Tuning a minibinder against Immunity protein 30

The target is Immunity protein 30 from Lachnospiraceae bacteria, and the sequence used here may be just one domain of it. The binding site is mostly helical, with an aromatic and hydrophobic patch flanked by charged side chains. Every structure and every shift in binding described below is a computed prediction, and none has been checked by measurement.

Target sequence: MKINYSEEWIEFTQKKEEFESASFYYNNNVDEDKKISDLRKALKETDLLRQLSVIRMMGEGYIFPDSIELVLEEVVEIAVTGHEECAGWAGIALNHLSKEKWKSRIIELITYYTERNREDKAVFHYSWLLLYKLGFKHALKEYIKKYKAYMEGELDEEDLSEIDHIEEGLE

Starting binder, 75 residues: RRRRSFRFRSREERRLYLEFVKLLFEFDDAFGDDEDDDALNALFNFLFAFPFSGSLEEAEAQLAAVQARLDRRRR

The two are predicted to dock like this:
Amino acid sequence: MKINYSEEWIEFTQKKEEFESASFYYNNNVDEDKKISDLRKALKETDLLRQLSVIRMMGEGYIFPDSIELVLEEVVEIAVTGHEECAGWAGIALNHLSKEKWKSRIIELITYYTERNREDKAVFHYSWLLLYKLGFKHALKEYIKKYKAYMEGELDEEDLSEIDHIEEGLE
Amino acid sequence: RRRRSFRFRSREERRLYLEFVKLLFEFDDAFGDDEDDDALNALFNFLFAFPFSGSLEEAEAQLAAVQARLDRRRR
């Protein structure tokens, strides 16, 4: 007995299979230097839809962890300083990476981007959630301590209350 | 260069953010391992999208659903 699907369904599923095959080919067969060049350009696109397309492919698994690692700096930058539609996907992408291998480098990058963007307090919001999602609770406690120290005098009462709320939850 | 307080669009967004943060910690404590990873991931991904791009009504419904699940676990 044969199941008959519409031509539209067949076309749809065939294009999905073609995309998945292209994903597998790109990840496994394209030289690292070409991947670095392609992925850096895509992640730095000024067009939000184009930037979202690549970071979402990383989060969804169509760009593999071995390829994501080649552009780790750019992915962390998006996770902590990027547009809110992209930051969450960047966090999902980072969560695919070996924590054992990349933990120290990711923490270093988060710290770097926070210090270079101290005037944008949203960076703290994205950074603490990322550290928490990745399971880096000790690093998160140290991160908050450092942030409060170098932001001294620049955090208002509401900022400090929000940080206290987060710290209380981490006990 | 702009200085902003955590990019909240309203005091109501701030209130909901803090409620979700509280629930994130309570959920993680109650279900923290493998049992409800999907629910924790959904709550976490919701928090990552702040300022919240959906309606406040959807956020409140989601908060109520998370709270109800937590209450059933505590029984």
């Amino acid at each position: 007995m044969k199941i008959n699907y519409s031509e539209e369904w067949i076309e749809f599923t065939q294009k999905k299979e073609e995309f998945e095959s292209a994903s597998f080919y790109y990840n496994n067969n394209v030289d690292e230097d070409k991947k670095i060049s392609d992925l850096r350009k895509a992640l730095k696109e000024t067009d939000l839809l184009r930037q979202l397309s690549v970071i979402r492919m990383m989060g969804e698994g169509y760009i593999f962890p071995d390829s994501i690692e080649l552009v780790l700096e750019e992915v962390v930058e998006i996770a902590v300083t990027g547009h809110e539609e992209c930051a969450g996907w960047a966090g999902i992408a980072l969560n695919h990476l070996s924590k054992e291998k990349w933990k120290s480098r990711i923490i270093e990058l988060i710290t770097y981007y926070t210090e270079r963007n101290r005037e944008d307090k949203a960076v703290f919001h994205y950074s603490w959630l990322l550290l928490y999602k990745l399971g880096f609770k000790h690093a998160l406690k140290e991160y908050i301590k450092k942030y409060k120290a170098y932001m001294e005098g620049e955090l208002d009462e509401e900022d400090l209350s929000e940080i206290d709320h987060i710290e209380e939850g981490l006990e | 260069r702009r200085r902003r307080s955590f990019r909240f669009r309203s005091r109501e967004e701030r209130r909901l953010y803090l409620e979700f943060v509280k629930l994130l910690f309570e959920f993680d404590d109650a279900f923290g391992d493998d049992e409800d990873d999907d629910a924790l991931n959904a709550l976490f991904n919701f928090l990552f999208a702040f300022p919240f791009s959906g309606s406040l009504e959807e956020a409140e419904a989601q908060l109520a659903a998370v709270q109800a699940r937590l209450d059933r676990r505590r029984r």

At the outset, the binder's first helix lies along target Trp128, Tyr132 and His165, with Arg11 and Arg14 reaching the target's acidic Glu158 and Glu162. Its second helix covers target Leu129, and its N-terminal loop rests against target Lys121 and His125. Each candidate is made from, and compared with, the best design so far, which I call the reference. All changes are to the binder.

1. The first candidate is p.Glu19Ala, in helix 1, where the glutamate has no lasting contact with the target. Here is the predicted call for p.Glu19Ala: binding is flat. Alanine makes no contact either, although binder Arg14 picks up a hydrogen bond to target Ser161. Both residues suit a helix, and the interface seems not to need this charge. The starting design remains the reference.

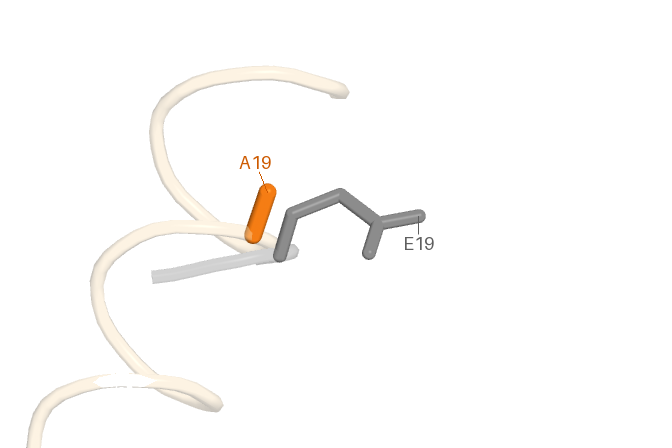
Close-up of p.Glu19Ala with the old side chain in gray and the new one in orange; target residues, blue in these views, are too distant to appear here. These views use one predicted model apiece and draw its polar contacts as dashes; the description keeps to bonds found in a majority of the models.

2. Next is p.Leu18Phe. This helix 1 leucine sits against target Glu162 and His165, with a backbone hydrogen bond to the histidine. Looking at p.Leu18Phe, the predicted binding verdict is unfavorable. Phenylalanine touches the same residues but loses the hydrogen bond. Binder Tyr17 also loses its hydrogen bond to target Trp128, and binder Val21 comes away from target His165. The larger, stiffer ring probably keeps this stretch of helix from settling closely, so Leu18 stays.

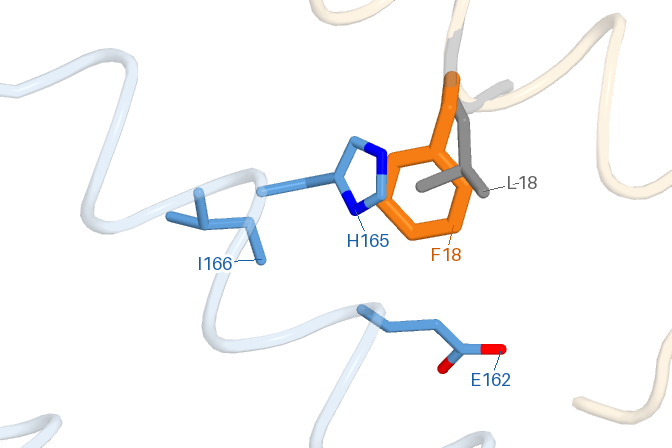
The p.Leu18Phe change beside target Glu162, His165 and Ile166.

3. One helical turn earlier comes p.Arg14Leu. The arginine lies against target Glu158 and Glu162, hydrogen bonding to the backbone of the former and forming a salt bridge with the latter. Expected consequence of p.Arg14Leu: preserved binding. Leucine keeps only the packing against Glu158, but binder Tyr17 now touches and hydrogen bonds to Glu162. That substitute partner may offset the lost salt bridge. The reference is unchanged.

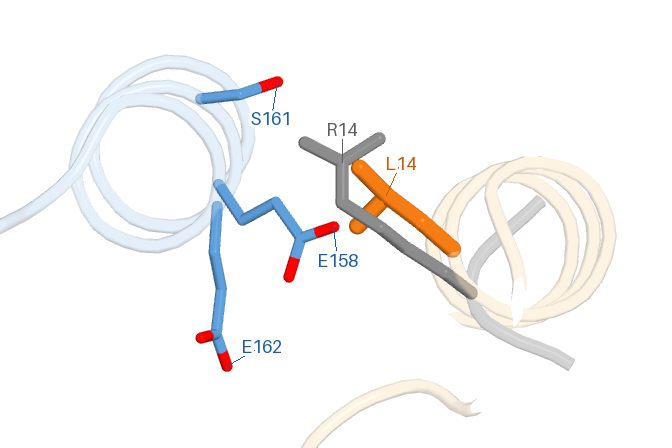
The p.Arg14Leu change with target Glu158, Ser161 and Glu162.

4. The change p.Arg14Lys replaces the same arginine, with its links to target Glu158 and Glu162, by another basic residue. Here is the computed call for p.Arg14Lys: binding is down. Lysine holds on to Glu158, backbone hydrogen bond included, but loses Glu162, and this time Tyr17 does not fill in. Set beside the leucine result, this suggests that keeping Glu162 engaged matters more than having a positive charge at position 14. The change is dropped.

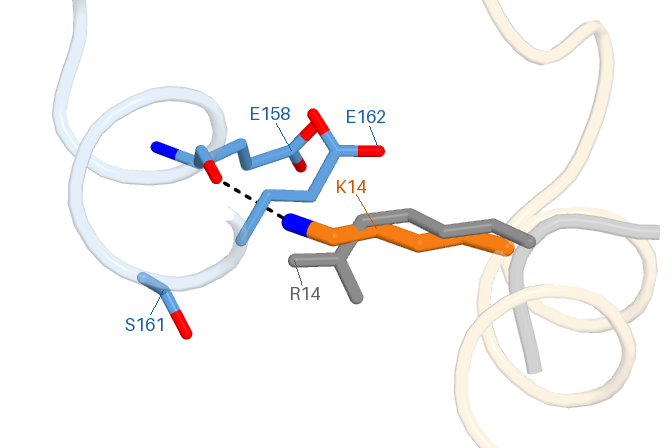
The p.Arg14Lys change with target Glu158, Ser161 and Glu162.

5. This candidate combines p.Ser5Asn/p.Arg14Lys/p.Phe44Tyr. Ser5 is a loop residue clear of the target, Arg14 contacts target Glu158 and Glu162, and Phe44 in helix 2 rests on target Leu129, Tyr132 and Lys133. Looking at the three together, the predicted binding verdict is neutral. The binder repositions, with Tyr44 leaving Tyr132 and adding target Gly88, Gly91 and Ile92. Binder Asn41 and Asn45 join in there, while Phe25 and Phe48 lose target Leu170 and Leu130, respectively. Asn5 touches nothing, and Lys14 again misses Glu162, which Tyr17 now contacts. Gains and losses plausibly cancel, though the changes cannot be separated. None is kept.

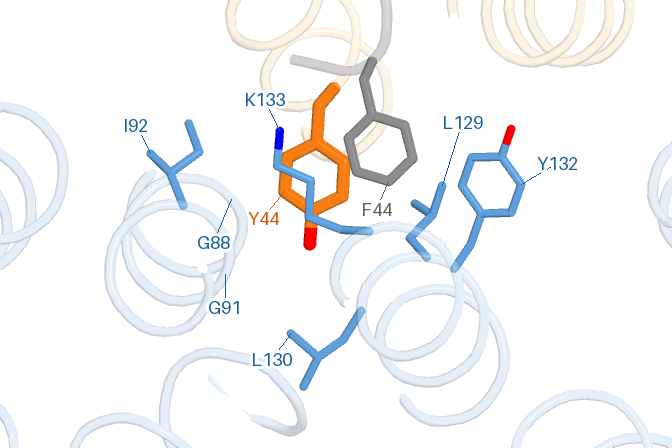
The p.Phe44Tyr change among target Gly88, Gly91, Ile92, Leu129, Leu130, Tyr132 and Lys133.

6. With p.Arg2Glu, a charge is reversed in the N-terminal loop, at a residue with no regular target contact. Predicted consequence of p.Arg2Glu: preserved binding. The glutamate finds no partner either, which is probably why the sign of the charge matters little here. The starting design is still the reference.

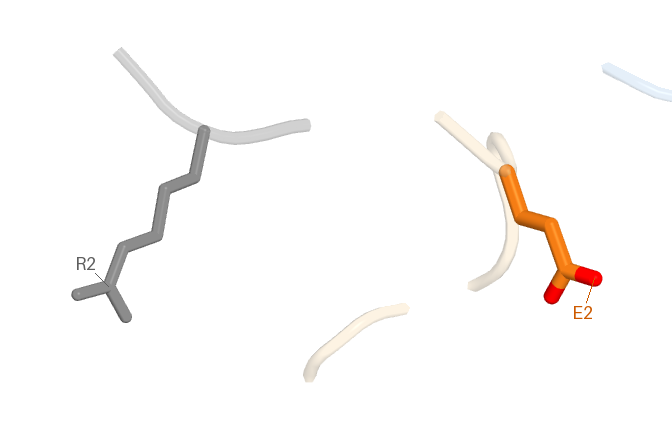
Close-up of p.Arg2Glu, with the old binder overlaid on the new pose and no target residue near enough to show.

7. In helix 2, p.Ala49Trp puts a large aromatic in place of an alanine that does not reach the target. Here is the predicted call for p.Ala49Trp: binding is up. Tryptophan lies against target Glu84 and Glu85, and the binder settles into a different position. Its N-terminal loop engages too: Arg2 makes a backbone hydrogen bond to target His83, while Arg3 touches His83 and forms a salt bridge with target Asp120. Binder Phe48 gives up target Leu130. Glutamates have nonpolar stems that a broad ring can cover, so the gain likely comes from extending the interface, both directly and through the loop. This becomes the reference.

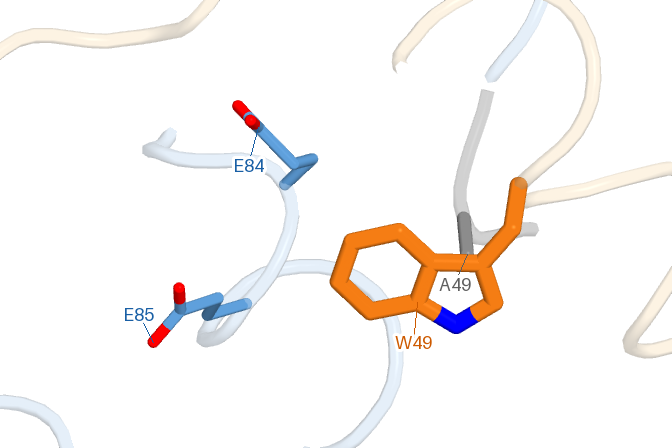
The p.Ala49Trp change next to target Glu84 and Glu85.

8. Now p.Arg14Lys is tried on the Trp49 background, where the arginine contacts target Glu158 and forms its salt bridge there instead of with Glu162. Looking at p.Arg14Lys, the computed binding verdict is neutral. Lysine keeps the packing but not the salt bridge. Binder Tyr17 switches its hydrogen bond from target Trp128 to Glu162, and binder Val21 and Leu24 gain contact with target Ile166 and Trp128, respectively. Unlike in candidate 4, the arginine has no Glu162 link to lose, which may explain the different result. Arg14 stays.

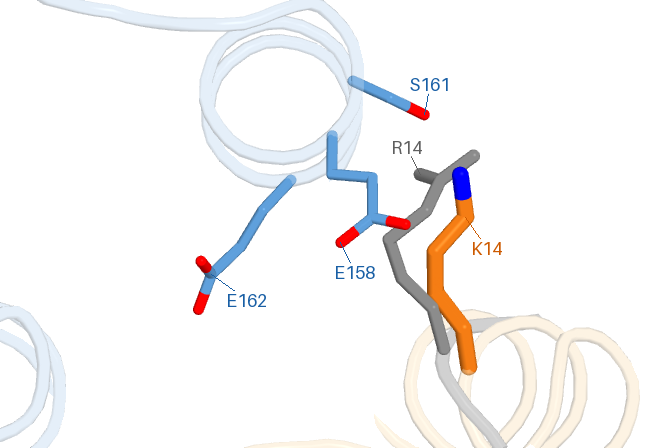
The p.Arg14Lys change on the Trp49 background, with target Glu158, Ser161 and Glu162.

9. Next comes p.Phe6Asn/p.Arg11Lys/p.Phe25Val. Loop residue Phe6 covers target Lys121, Ala122 and His125. In helix 1, Arg11 only grazes target Glu158, while Phe25 nestles among target Trp128, Tyr132, Ile166, Gly169 and Leu170. Expected consequence of this set: weakened binding. Asn6 and Lys11 make no lasting contact, and Val25 reaches only Gly169. Binder Arg7 moves in on target Ala122, His125 and Glu162, but binder Arg4, Leu47 and Phe48 each lose an interaction. Removing two well-seated rings is the likely cause, although this candidate cannot apportion the loss. The set is discarded.

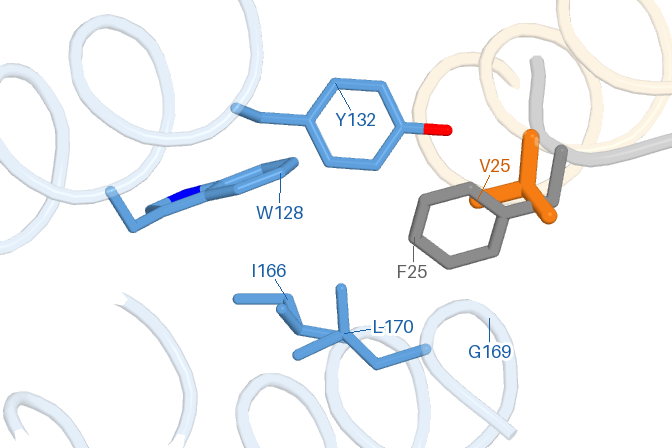
The p.Phe25Val change with target Trp128, Tyr132, Ile166, Gly169 and Leu170.

10. The change p.Val21Ile adds one carbon to a helix 1 residue that touches target Trp128 and His165. Here is the modelled call for p.Val21Ile: binding is up. Isoleucine keeps both and also reaches target Ile166. Around it, binder Leu18 gains target Ser161, Leu24 gains Trp128, and Tyr17 moves its hydrogen bond from Trp128 to Glu162. The extra carbon probably fills spare hydrophobic space while retaining valine's branched shape. Ile21 joins Trp49 in the reference.

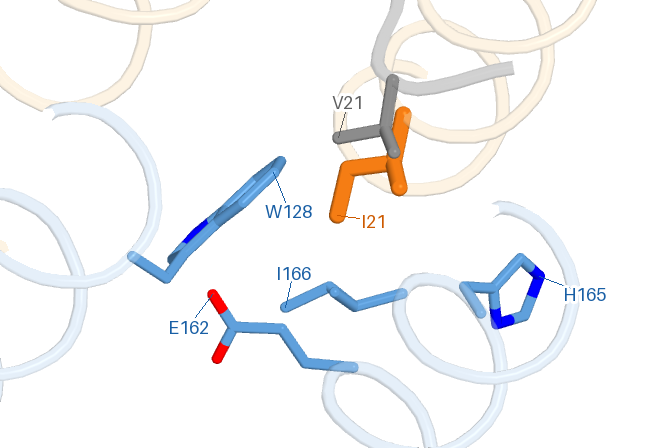
The p.Val21Ile change with target Trp128, Glu162, His165 and Ile166.

11. Over in helix 3 is p.Ala59Tyr, at an alanine that makes no target contact. Looking at p.Ala59Tyr, the predicted binding verdict is unfavorable. Tyrosine does not reach the target either, so the contacts offer no explanation. A bulky ring might disturb the binder's own packing, but that is a guess. Ala59 is retained.

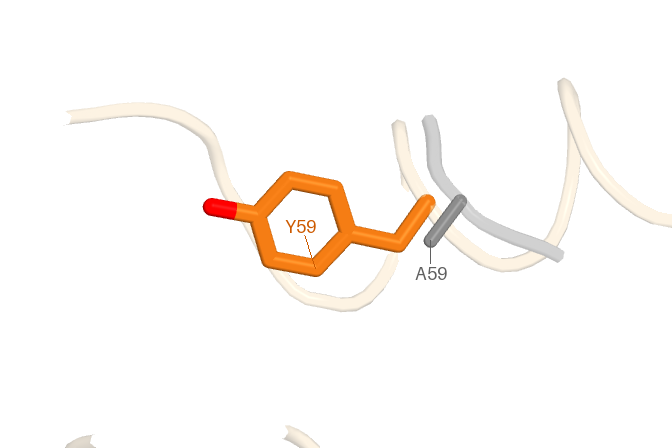
Close-up of p.Ala59Tyr, with no target residue within drawing range.

12. The change p.Phe6Arg acts alone on the loop phenylalanine that covers target Lys121, Ala122 and His125. Computed consequence of p.Phe6Arg: weakened binding. Arginine forms no stable contact, binder Arg3 loses its salt bridge with target Asp120, and binder Arg4 stops resting against target Glu84. The ring seems to anchor the loop on a largely nonpolar surface, a job that neither arginine here nor asparagine in candidate 9 takes over. Phe6 stays.

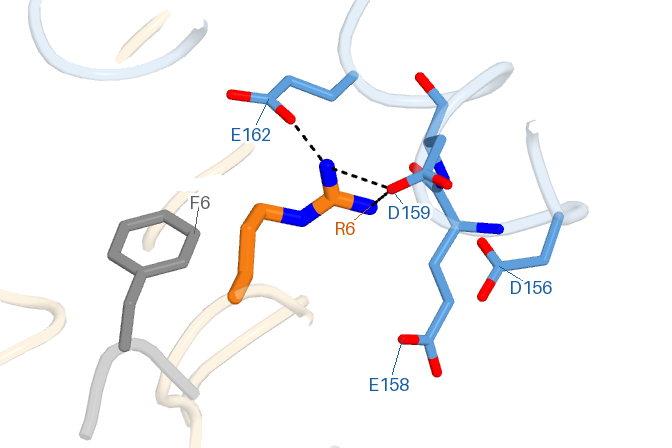
The p.Phe6Arg change, with the old binder overlaid on the new pose and target Asp156, Glu158, Asp159 and Glu162 shown.

13. Then there is p.Leu47Ile, at a helix 2 leucine that touches target Trp128 and Leu129. Here is the predicted call for p.Leu47Ile: binding is flat. Isoleucine keeps Leu129 and lets go of Trp128. A hydrophobic side chain of the same size appears to be enough despite its different branching. With nothing gained, the reference keeps Leu47.

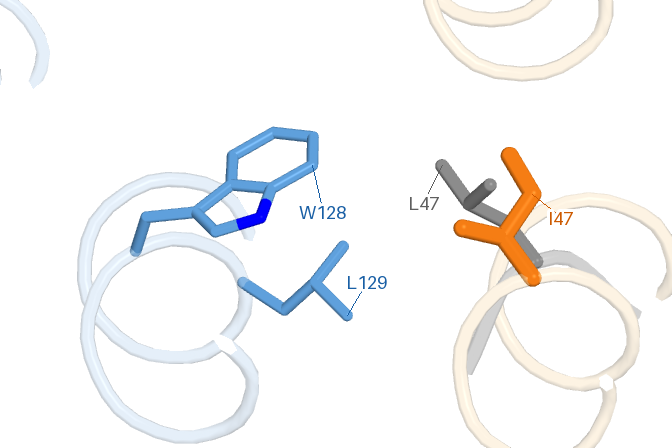
The p.Leu47Ile change beside target Trp128 and Leu129.

14. This candidate is p.Arg4Pro/p.Leu24Ile/p.Leu47Glu. Loop residue Arg4 holds target Glu84 through packing, a salt bridge and a backbone hydrogen bond. Leu24 in helix 1 touches target Trp128 and Tyr132, and Leu47 touches target Trp128 and Leu129. Looking at this combination, the predicted binding verdict is strongly unfavorable. The binder sits differently, with Pro4 touching only target His83, Ile24 only Tyr132, and Glu47 nothing. Binder Tyr17 trades Glu162 for Trp128 and Phe6 loses Lys121, while Phe8 and Arg14 pick up Glu162. Proline lacks both arginine's charge and a backbone NH, and glutamate is a poor match for a hydrophobic patch. Either could contribute, as could Ile24's lost contact, but none is tested alone. All three are dropped.

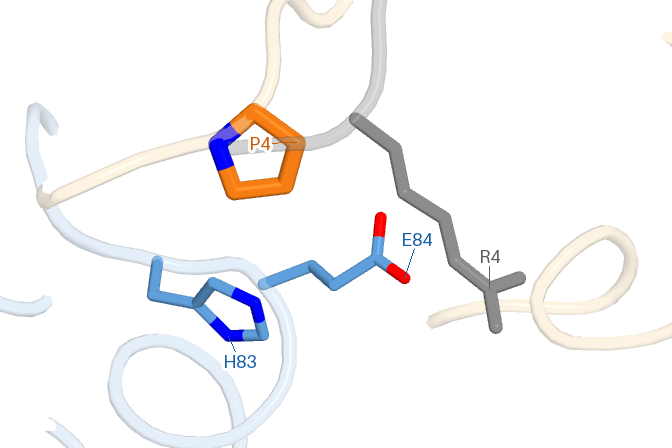
The p.Arg4Pro change with target His83 and Glu84.

15. Now take p.Arg2Glu/p.Phe8Leu/p.Val66Tyr. Arg2 hydrogen bonds to target His83 through its backbone, while Phe8 in the loop and Val66 in helix 3 have no persistent target contact. Predicted consequence of this set: strengthened binding. Glu2 keeps the backbone bond, and neither Leu8 nor Tyr66 engages the target, so the contacts do not account for the gain. Since p.Arg2Glu was neutral alone only on an earlier background, no single change can be credited or ruled out. All three enter the reference.

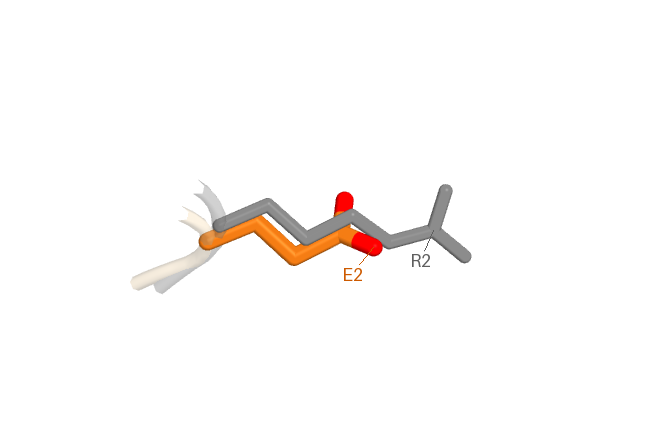
Close-up of p.Arg2Glu, with no target residue close enough to be drawn.

16. The change p.Ala61Arg puts a long, charged side chain on helix 3, replacing an alanine that is clear of the target. Here is the computed call for p.Ala61Arg: binding is flat. Arginine finds no target partner, and the loss of contact between binder Phe52 and target His125 has no evident cost. The position probably lies too far from the interface to help, and the change is not adopted.

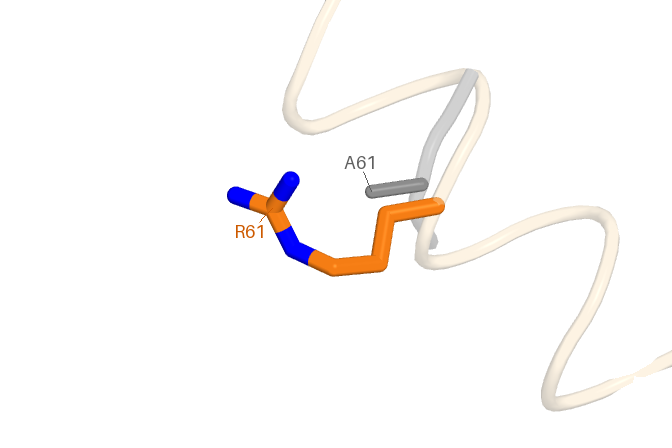
Close-up of p.Ala61Arg, with no target residue near enough to appear.

The best design overall is candidate 15, which carries p.Arg2Glu/p.Phe8Leu/p.Val21Ile/p.Ala49Trp/p.Val66Tyr. It is predicted to bind far better than the starting design, and its interface is modelled with confidence.

Final binder sequence: RERRSFRLRSREERRLYLEFIKLLFEFDDAFGDDEDDDALNALFNFLFWFPFSGSLEEAEAQLAAYQARLDRRRR

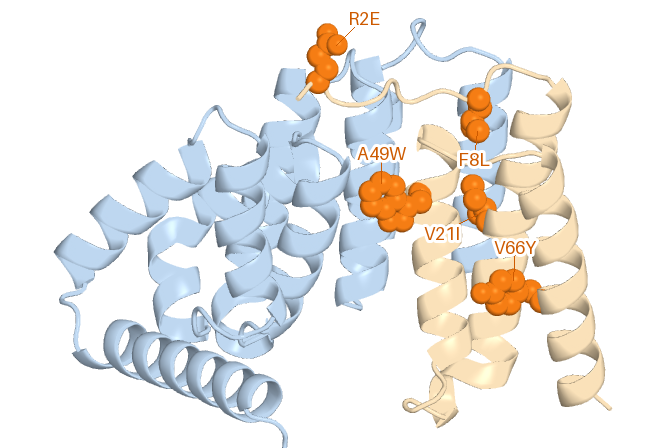
The whole final complex, with the target in pale blue, the binder in pale orange and the side chains that differ from the start as orange spheres.

So what does this target want? The predictions favor a closely fitted hydrophobic center, with binder Ile21, Leu24 and Phe25 over the target's Trp128, Tyr132 and Ile166, and binder Phe44, Leu47 and Phe48 around target Leu129. Isoleucine does better than valine at 21, leucine does better than phenylalanine at 18, and either leucine or isoleucine serves at 47. Large rings are favored at the edges: Trp49 against target Glu84 and Glu85, and Phe6 against target Lys121, Ala122 and His125.

At the polar rim, the predictions favor keeping a partner for target Glu162, a role Tyr17 fills in the final design, while position 14 is more forgiving when Tyr17 does so. The final model also ties binder Arg3 to target Asp120, Arg4 to Glu84, and Asp28 to Tyr132 and Lys137. The changes to avoid, on these predictions, are added bulk at 18 or 59 and a polar or charged replacement for Phe6. Shrinking Phe25, charging position 47 and putting proline at 4 also look risky, though each was seen only alongside other changes.